# Nanobody edits against an FeS cluster biogenesis domain-containing protein

The target is an FeS cluster biogenesis domain-containing protein from Bacillales.

Target sequence: MNIRVTPSAKEALQNVEQNQMIQLSFDRGSCDIVNTIYEMKIISKRSLQPYEKVVTVEDLEFIVDDDMEEVYDNELVIDHAAGAFVFKNHNQIFNNRVGLRYINS

Starting nanobody, numbered sequentially along the chain: EVQLVESGGGLVQPGGSLTLSCAASGSSFRLYVLAWYRQAPGKKRELVAGIDHKGRTEYADSVKGRFTISRDNAKNSVYLQMNSLRAEDTAVYYCAVKSLKSPGELHWGQGTLVTVSS

This is the structural model for those sequences.
């Protein structure tokens, strides 16, 4: 899987520390299971599960799995515009309101 | 486009059981979040049970312990096992789906009527 981070997205991720990783996830919302939230989870470095991979972009480490590779067709551009992250590739915008969430631990 | 085909509704006595089935079209079924909703006359449509692409489930409080949602990715199908049925379970039950590849709106089936009556 190929990930590119635009300069504006890199600036918006400037508070991610060297001891942290960015897990790409589809999570459920607080109200019901069909309210899927697209987010980047900032987590402490950890061991990977067998189905996980790390994709390194400059000094950022992204955790992805095979669900992510299939959803994004193995190509993801992470941008930032209008106060939100944008997930896209050369063919389409997947989501223009992707959140950033820091996870305790 | 996703097409949904529901089956298994009908008339049942209180305390009885029914299994609802929903077959979904498409090659990306494993990336679907699937749910059963119901709508009784004069009420808003409500979530009954849901199952996401990783098999995680959620149930309305009123059906916990009585209803079980499951999925079969090989058959592109989602099921609702309904046990210990009560009169308040009477409603039109709808299958609904959302694909992770297109995080827009839910796609709905046409519904199947479940009537629980003594």
């Amino acid at each position: 899987m190929n990930i590119r981070v635009t300069p504006s997205a890199k600036e918006a991720l400037q508070n991610v520390e060297q001891n942290q990783m960015i897990q790409l996830s589809f999570d459920r919302g607080s109200c019901d299971i069909v309210n899927t939230i697209y987010e980047m989870k900032i987590i402490s470095k950890r061991s990977l599960q067998p189905y996980e991979k790390v994709v390194t972009v400059e000094d950022l480490e992204f955790i992805v799995d095979d669900d992510m590779e299939e959803v994004y067709d193995n190509e993801l551009v992470i941008d930032h515009a209008a106060g939100a992250f944008v997930f896209k590739n050369h063919n389409q915008i997947f989501n223009n309101r992707v959140g950033l969430r820091y996870i305790n631990s | 486009e996703v097409q949904l085909v529901e089956s298994g509704g009908g008339l049942v006595q209180p305390g009885g059981s029914l299994t609802l089935s929903c077959a979904a079209s498409g090659s990306s079924f494993r990336l679907y979040v699937l749910a059963w909703y119901r709508q009784a006359p004069g009420k808003k449509r409500e979530l009954v049970a849901g199952i996401d692409h990783k098999g995680r489930t959620e149930y309305a409080d009123s059906v916990k312990g009585r209803f079980t949602i499951s999925r079969d990715n090989a058959k592109n199908s989602v099921y609702l096992q309904m046990n210990s049925l009560r009169a308040e379970d009477t409603a039109v039950y709808y299958c609904a789906v959302k694909s992770l590849k297109s995080p827009g709106e839910l796609h709905w089936g046409q519904g199947t009527l479940v009537t629980v009556s003594s």

All structures and outcomes here are computed predictions about the binding interface, not measurements.

## Histidine in place of Arg30, lysine in place of His53

The starting binder is our template, the design to beat. Its Arg30, in CDR1, forms salt bridges with target Asp67 and Glu70, while its His53, in CDR2, rests against target Phe26.

Our model estimates that the two edits diminish binding, so neither is kept. The mutant cannot be placed reliably on the target. Losing the salt bridges is a plausible cause, but the edits' effects cannot be separated.

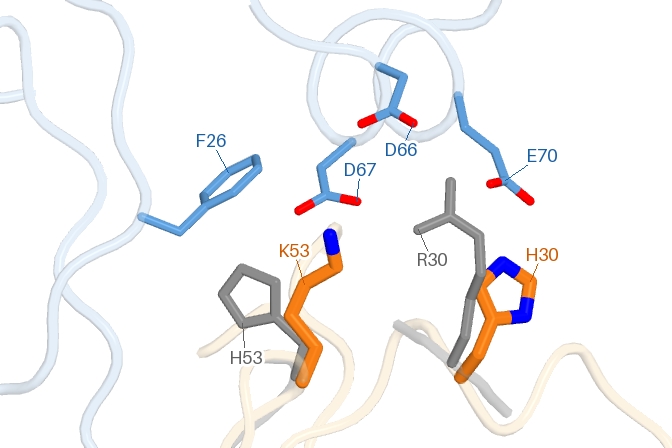
Binder His30 and Lys53 (orange) overlaid on the template's pose, with the old side chains gray and target Phe26, Asp67 and Glu70 blue. These views use one predicted model apiece and draw its polar contacts as dashes; the description keeps to bonds found in a majority of the models.

## Tyrosine in place of Arg30

Here only binder Arg30, the partner of target Asp67 and Glu70, changes. With the template as the baseline, tyrosine lowers predicted affinity and is dropped. No dependable pose emerges. Tyrosine is large and can donate a hydrogen bond, but it lacks the positive charge that these carboxylates probably favor.

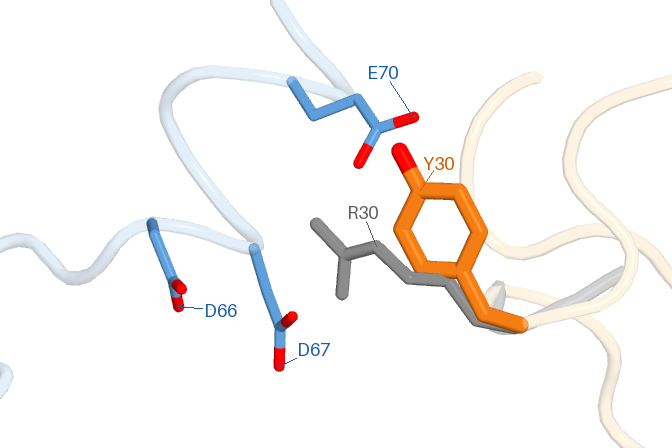
Binder Tyr30 overlaid on the template's pose, near target Asp66, Asp67 and Glu70.

## Arginine in place of Glu58

Binder Glu58, in CDR2, forms a salt bridge with target Arg28, lies against target Asp32 and Ile33, and hydrogen-bonds to the latter's backbone. Arginine here is a predicted loss for binding, so glutamate stays. The new contacts are uncertain, but reversing the charge would be expected to repel target Arg28.

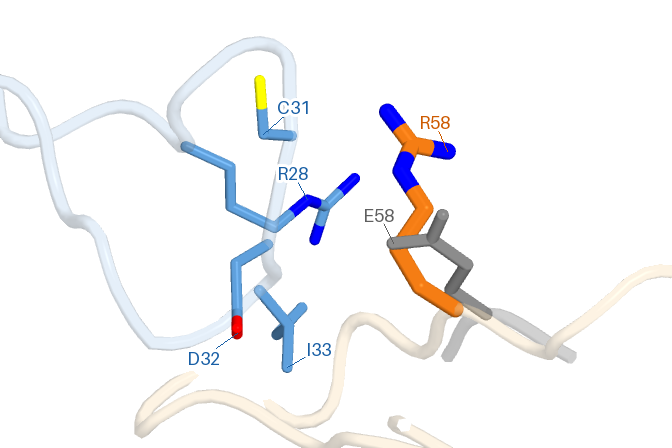
Arginine in place of binder Glu58, with target Arg28, Asp32 and Ile33.

## Aspartate in place of Val33, tyrosine in place of Lys54

Binder Val33 sits against target Ile33 and Val34, and binder Lys54 forms salt bridges with target Asp65 and Asp67. Carrying both edits, the modelled complex appears less stable than the template, which stands. Its geometry is unreliable, and either edit could be responsible: one brings charge to a hydrophobic patch, and the other removes a partner for acidic residues.

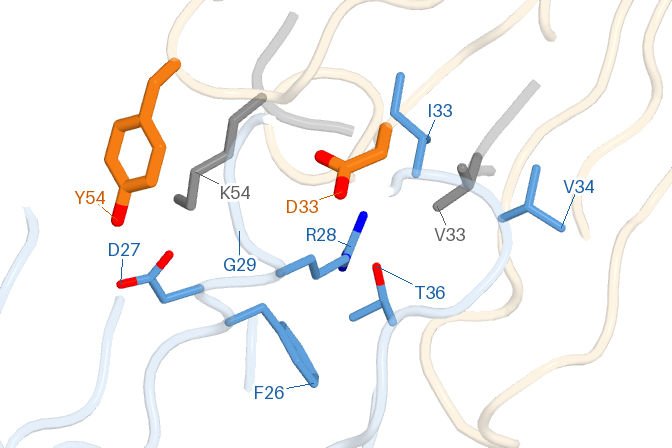
Binder Asp33 and Tyr54, with target Phe26, Arg28, Ile33, Val34 and Thr36.

## Serine in place of Arg30

A small polar residue replaces the binder arginine that reaches target Asp67 and Glu70. Our model estimates that serine diminishes binding, and the template is unchanged. The prediction settles on no clear pose. Serine is neutral and probably too short to reach those carboxylates.

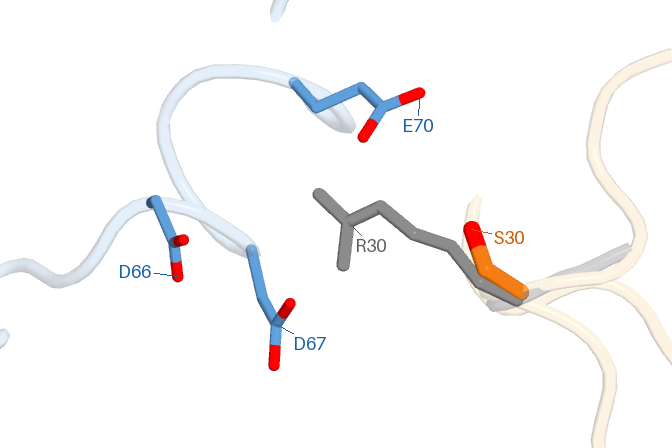
Binder Ser30 overlaid on the template's pose, near target Asp66, Asp67 and Glu70.

## Isoleucine in place of Arg30, phenylalanine in place of Leu31

Binder Arg30 pairs with target Asp67 and Glu70, while its neighbor Leu31 leans on target Glu70 and Val71. Relative to the template, these edits lower predicted affinity and are set aside. The mutant's placement is uncertain. Removing the arginine may be explanation enough, so we learn little about phenylalanine itself.

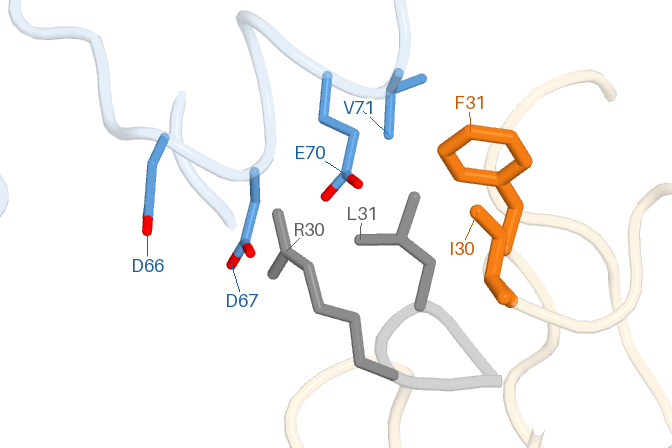
Binder Ile30 and Phe31, with target Asp67, Glu70 and Val71.

## Alanine in place of Gly50

Binder Gly50, in CDR2, only grazes target Ile33. Alanine is a computed loss for binding, so glycine remains. Without a trustworthy pose the cause is open: even a methyl group may crowd this spot, or the backbone may need glycine's flexibility.

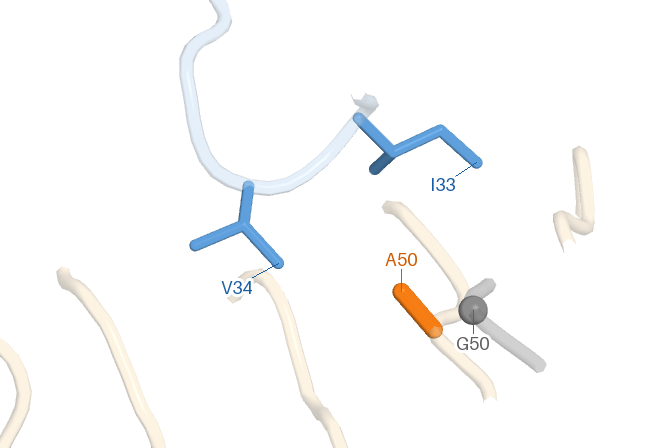
Alanine in place of binder Gly50, with target Ile33 and Val34.

## Isoleucine in place of both Arg30 and Gly50

Binder Arg30 bridges to target Asp67 and Glu70, and binder Gly50 lies just within reach of target Ile33. With both isoleucines, the predicted complex appears less stable than the template, and neither is kept. No pose is convincing. Lost charge pairing and crowding at binder position 50 could both contribute.

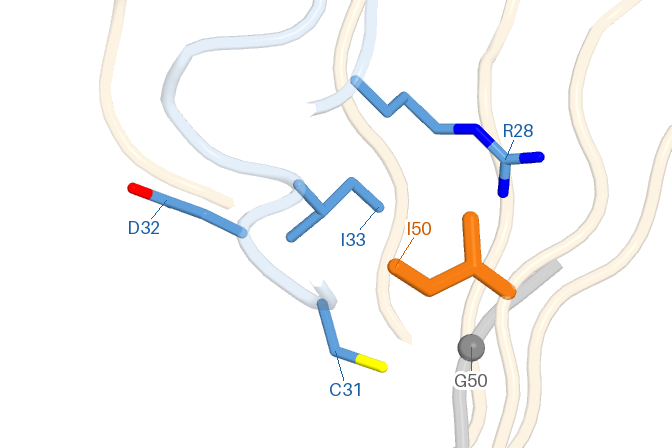
Isoleucine in place of binder Gly50, with target Arg28, Asp32 and Ile33.

## Leucine in place of Lys54, asparagine in place of Leu100

Binder Lys54 pairs with target Asp65 and Asp67. In CDR3, binder Leu100 contacts target Phe26 and Thr36, and its backbone hydrogen-bonds to target Tyr38.

Our model estimates that the pair diminishes binding, so the template holds. The new contacts cannot be read with confidence. Plausibly, leucine is a poor match for an acidic patch, asparagine for a largely nonpolar one, or both.

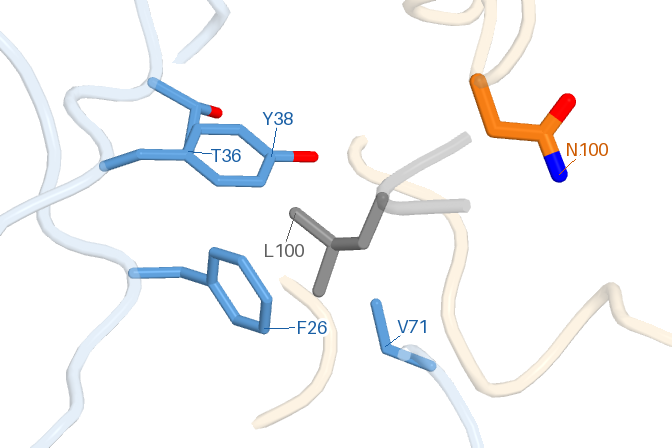
Binder Asn100 overlaid on the template's pose, with target Phe26, Thr36, Tyr38 and Val71.

## Isoleucine in place of Val33, valine in place of Leu100

Binder Val33 touches target Ile33 and Val34, while binder Leu100 meets target Phe26, Thr36 and, through its backbone, Tyr38. With the template as the baseline, these edits greatly raise predicted affinity. This mutant becomes the template.

Binder Ile33 keeps valine's contacts and also reaches target Phe26 and Thr36. Binder Val100 sits against target Phe26 and Val71, without the backbone hydrogen bond. Binder Arg30, Asp52 and His53 gain packing against target Glu70, Phe26 and Asp67, respectively, although binder Lys101 loses its salt bridge to target Asp73. One side chain grows as the other shrinks, which may improve the fit around target Phe26, but this mutant cannot assign the credit to either.

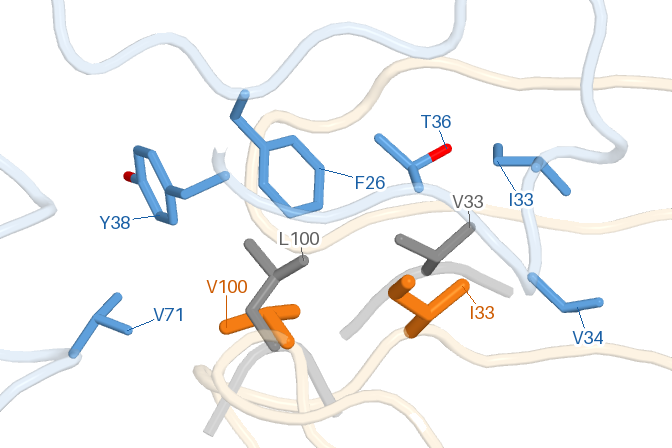
Binder Ile33 and Val100, with target Phe26, Ile33, Val34, Thr36, Tyr38 and Val71.

## Alanine in place of Gly50, alongside Ile33 and Val100

In the new template, binder Gly50 still only brushes target Ile33. Alanine is a predicted loss for binding and is not retained. It does pack against target Ile33, but binder Asp52 loses its contact with that residue, and binder Glu58 loses its salt bridge to target Arg28. The added methyl seems to displace interactions worth more than its own.

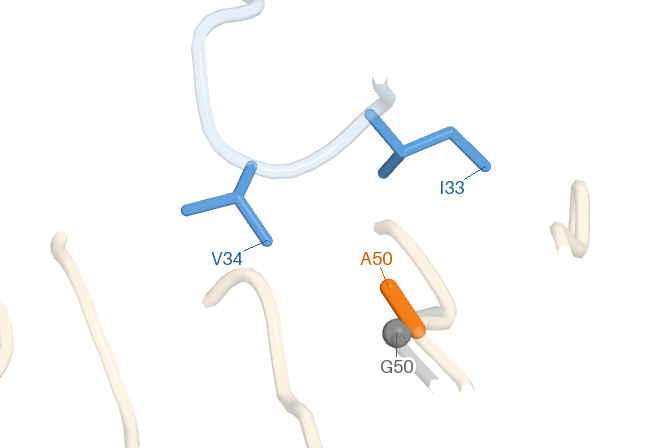
Alanine in place of binder Gly50, beside target Ile33 and Val34.

## Glutamate in place of Arg30

Binder Arg30 now lies along target Glu70 as well as pairing with it and with target Asp67. Carrying glutamate, the modelled complex appears less stable than the template, so arginine stays.

The glutamate finds no lasting partner, probably because like charges repel. Binder Lys54 gains packing against target Asp67, but binder Lys98 loses its hydrogen bond to the backbone of target Val34.

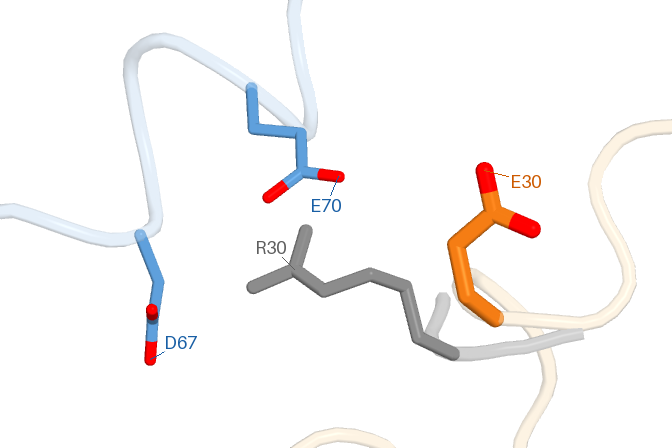
Glutamate in place of binder Arg30, with target Asp67 and Glu70.

## Asparagine in place of Glu58

Binder Glu58 nestles against target Arg28, Asp32 and Ile33, with a salt bridge to the first and a hydrogen bond to the backbone of the last. Our model estimates that asparagine diminishes binding, and it is dropped. Only the packing against target Ile33 survives. Together with the arginine mutant, this suggests that the site favors glutamate's negative charge and perhaps its reach.

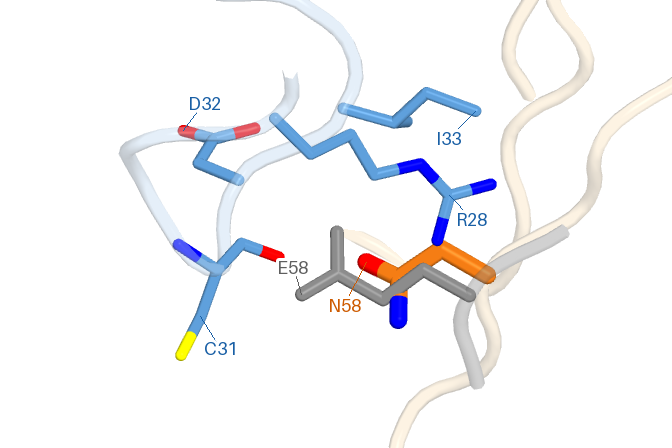
Asparagine in place of binder Glu58, with target Arg28, Asp32 and Ile33.

## Leucine in place of Ile33

The binder's Ile33 contacts the target's Phe26, Ile33, Val34 and Thr36. Compared with the template, leucine lowers predicted affinity, so isoleucine is kept.

Leucine still touches target Phe26 and Val34 but misses target Ile33 and Thr36, and binder Leu31 slips off target Glu70. Because leucine and isoleucine are isomers, the likely difference is shape: where a side chain branches decides which surface it covers.

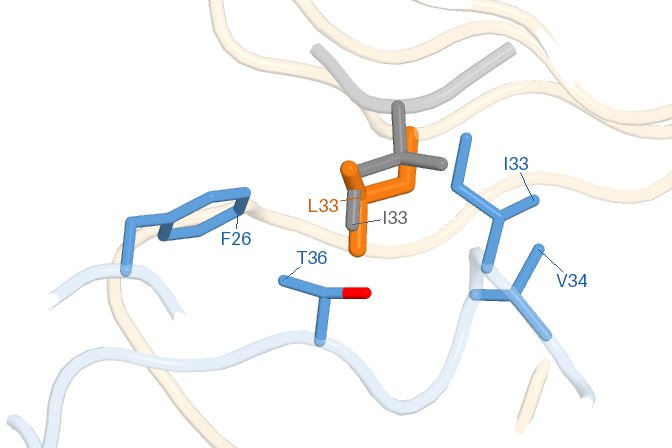
Leucine in place of binder Ile33, with target Phe26, Ile33, Val34 and Thr36.

## Leucine in place of Ile51, arginine in place of Thr57

Both binder residues lie in CDR2 and scarcely meet target Ile33, with the threonine also skimming target Arg28. The pair is predicted to be binding-neutral, and the template stays.

Both new residues make only glancing contact with target Ile33, while binder Arg56 gains packing against target Phe26. These positions probably contribute little directly, although opposing effects could cancel.

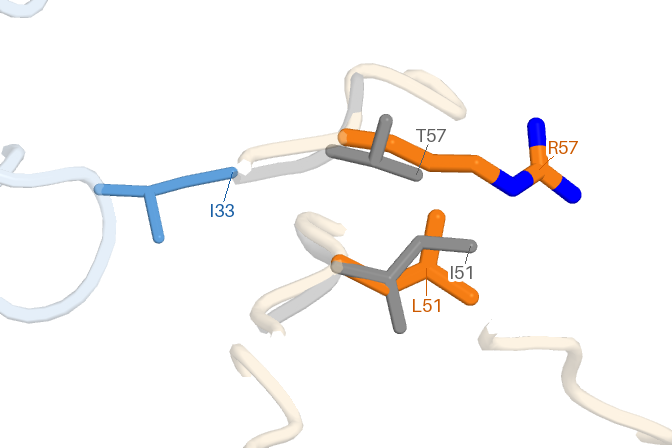
Binder Leu51 and Arg57, with target Ile33.

## Histidine in place of Ser102

Binder Ser102, in CDR3, hydrogen-bonds to the backbone of target Phe94. With histidine, the computed complex appears far less stable than the template, so serine remains.

Histidine keeps the hydrogen bond and adds packing against the same residue, so the contacts do not explain the result. A contact gained is no guarantee of a better design.

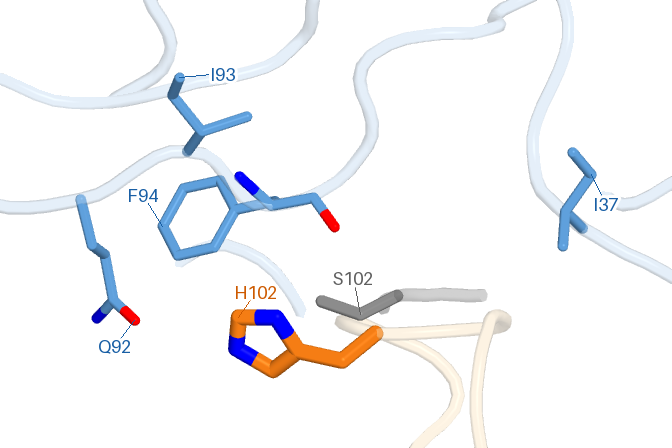
Histidine in place of binder Ser102, with target Ile37, Gln92, Ile93 and Phe94.

## Phenylalanine in place of Arg30

An aromatic ring replaces the binder arginine that pairs with target Asp67 and Glu70. Our model estimates that phenylalanine sharply diminishes binding, and the template is unchanged.

The ring makes no persistent target contact. Binder Leu31 leaves target Glu70, and binder Lys54 loses its salt bridge to target Asp65. At target Asp67, binder His53 trades packing for a hydrogen bond and binder Lys54 gains packing, while binder Pro103 reaches target Ile37. These shifts apparently cannot make up for the positive charge, which no replacement tried at position 30 reliably supplies.

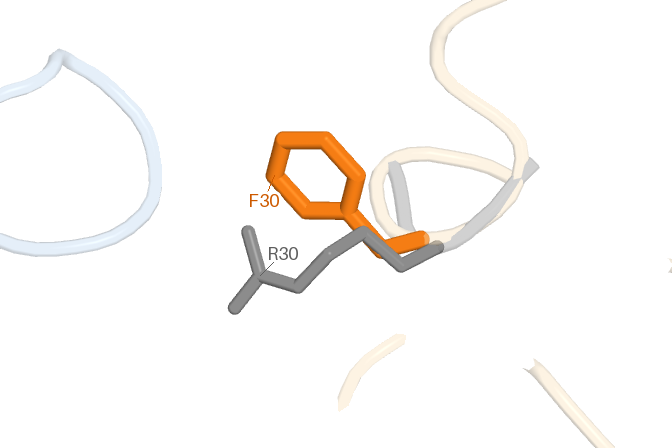
Phenylalanine in place of binder Arg30, with the template binder laid onto the mutant's pose.

## Valine in place of Ile33, tyrosine in place of Pro103

Binder Ile33 spans target Phe26, Ile33, Val34 and Thr36, and binder Pro103 rests on target Asn95. Against the template, these edits greatly lower predicted affinity, and neither carries forward.

Valine touches only target Val34, whose backbone loses its hydrogen bond from binder Lys98. The tyrosine packs against target Asn95 and Arg97, hydrogen-bonds to the latter, and makes a backbone-to-backbone hydrogen bond with target Phe94. Thinner hydrophobic packing at binder position 33 is a plausible cause, but tyrosine may share the blame, since replacing proline can loosen a loop.

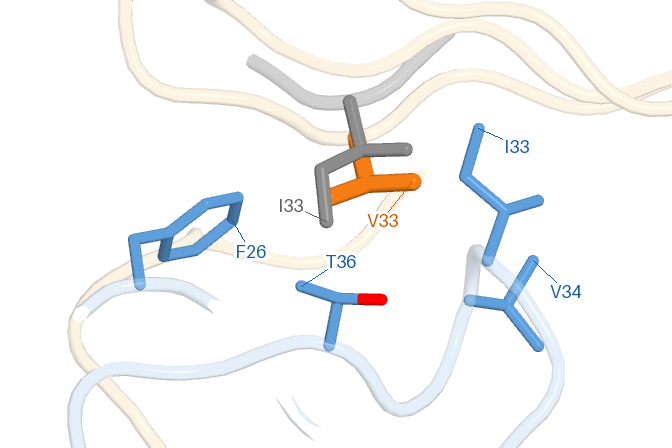
Valine in place of binder Ile33, with target Phe26, Ile33, Val34 and Thr36.

## Lysine in place of Leu31

Binder Leu31, in CDR1, lies against target Glu70 and Val71. Lysine is a predicted gain for binding, and this mutant becomes the template.

Lysine gives up target Glu70, keeps target Val71 and forms a salt bridge with target Asp73, the former partner of binder Lys101. Binder His53 exchanges its packing against target Asp67 for packing and a hydrogen bond with target Tyr38, and binder Pro103 reaches target Ile37. Lysine probably suits this spot because its hydrocarbon stem can cover the valine while its charged tip meets the aspartate.

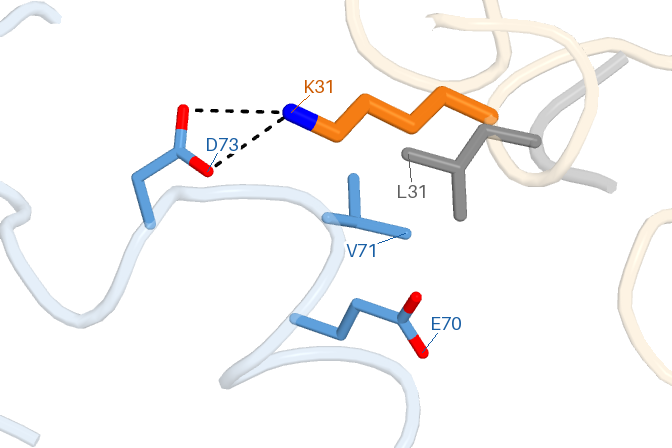
Lysine in place of binder Leu31, with target Glu70, Val71 and Asp73.

## The design with Lys31, Ile33 and Val100

The best design overall carries lysine in place of Leu31, isoleucine in place of Val33 and valine in place of Leu100. It is predicted to bind far better than the starting nanobody.

Final sequence: EVQLVESGGGLVQPGGSLTLSCAASGSSFRKYILAWYRQAPGKKRELVAGIDHKGRTEYADSVKGRFTISRDNAKNSVYLQMNSLRAEDTAVYYCAVKSVKSPGELHWGQGTLVTVSS

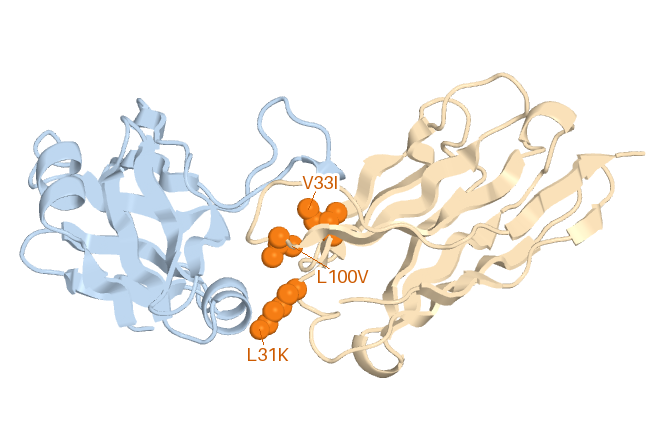
The whole final complex, with the target pale blue, the binder pale orange, and binder Lys31, Ile33 and Val100 as orange spheres.

## What this target wants from a binder

The predictions favor closely fitted hydrophobic side chains over target Phe26, Ile33, Val34 and Val71. Isoleucine at binder position 33 with valine at 100 serves best among the combinations tried. Isoleucine outperforms leucine directly, whereas valine at 100 is never tested alone.

Around that patch, they favor complementary charges: binder Arg30 for target Asp67 and Glu70, binder Lys31 for target Asp73, and binder Glu58 for target Arg28. Binder Lys54, facing target Asp65 and Asp67, also looks worth keeping, though it changes only in double mutants.

They also favor staying small at binder Gly50 and Ser102. The edits to avoid are those that add bulk at these positions, remove or reverse the charge at binder position 30 or 58, or, on the weaker evidence of double mutants, put polar side chains at binder position 33 or 100.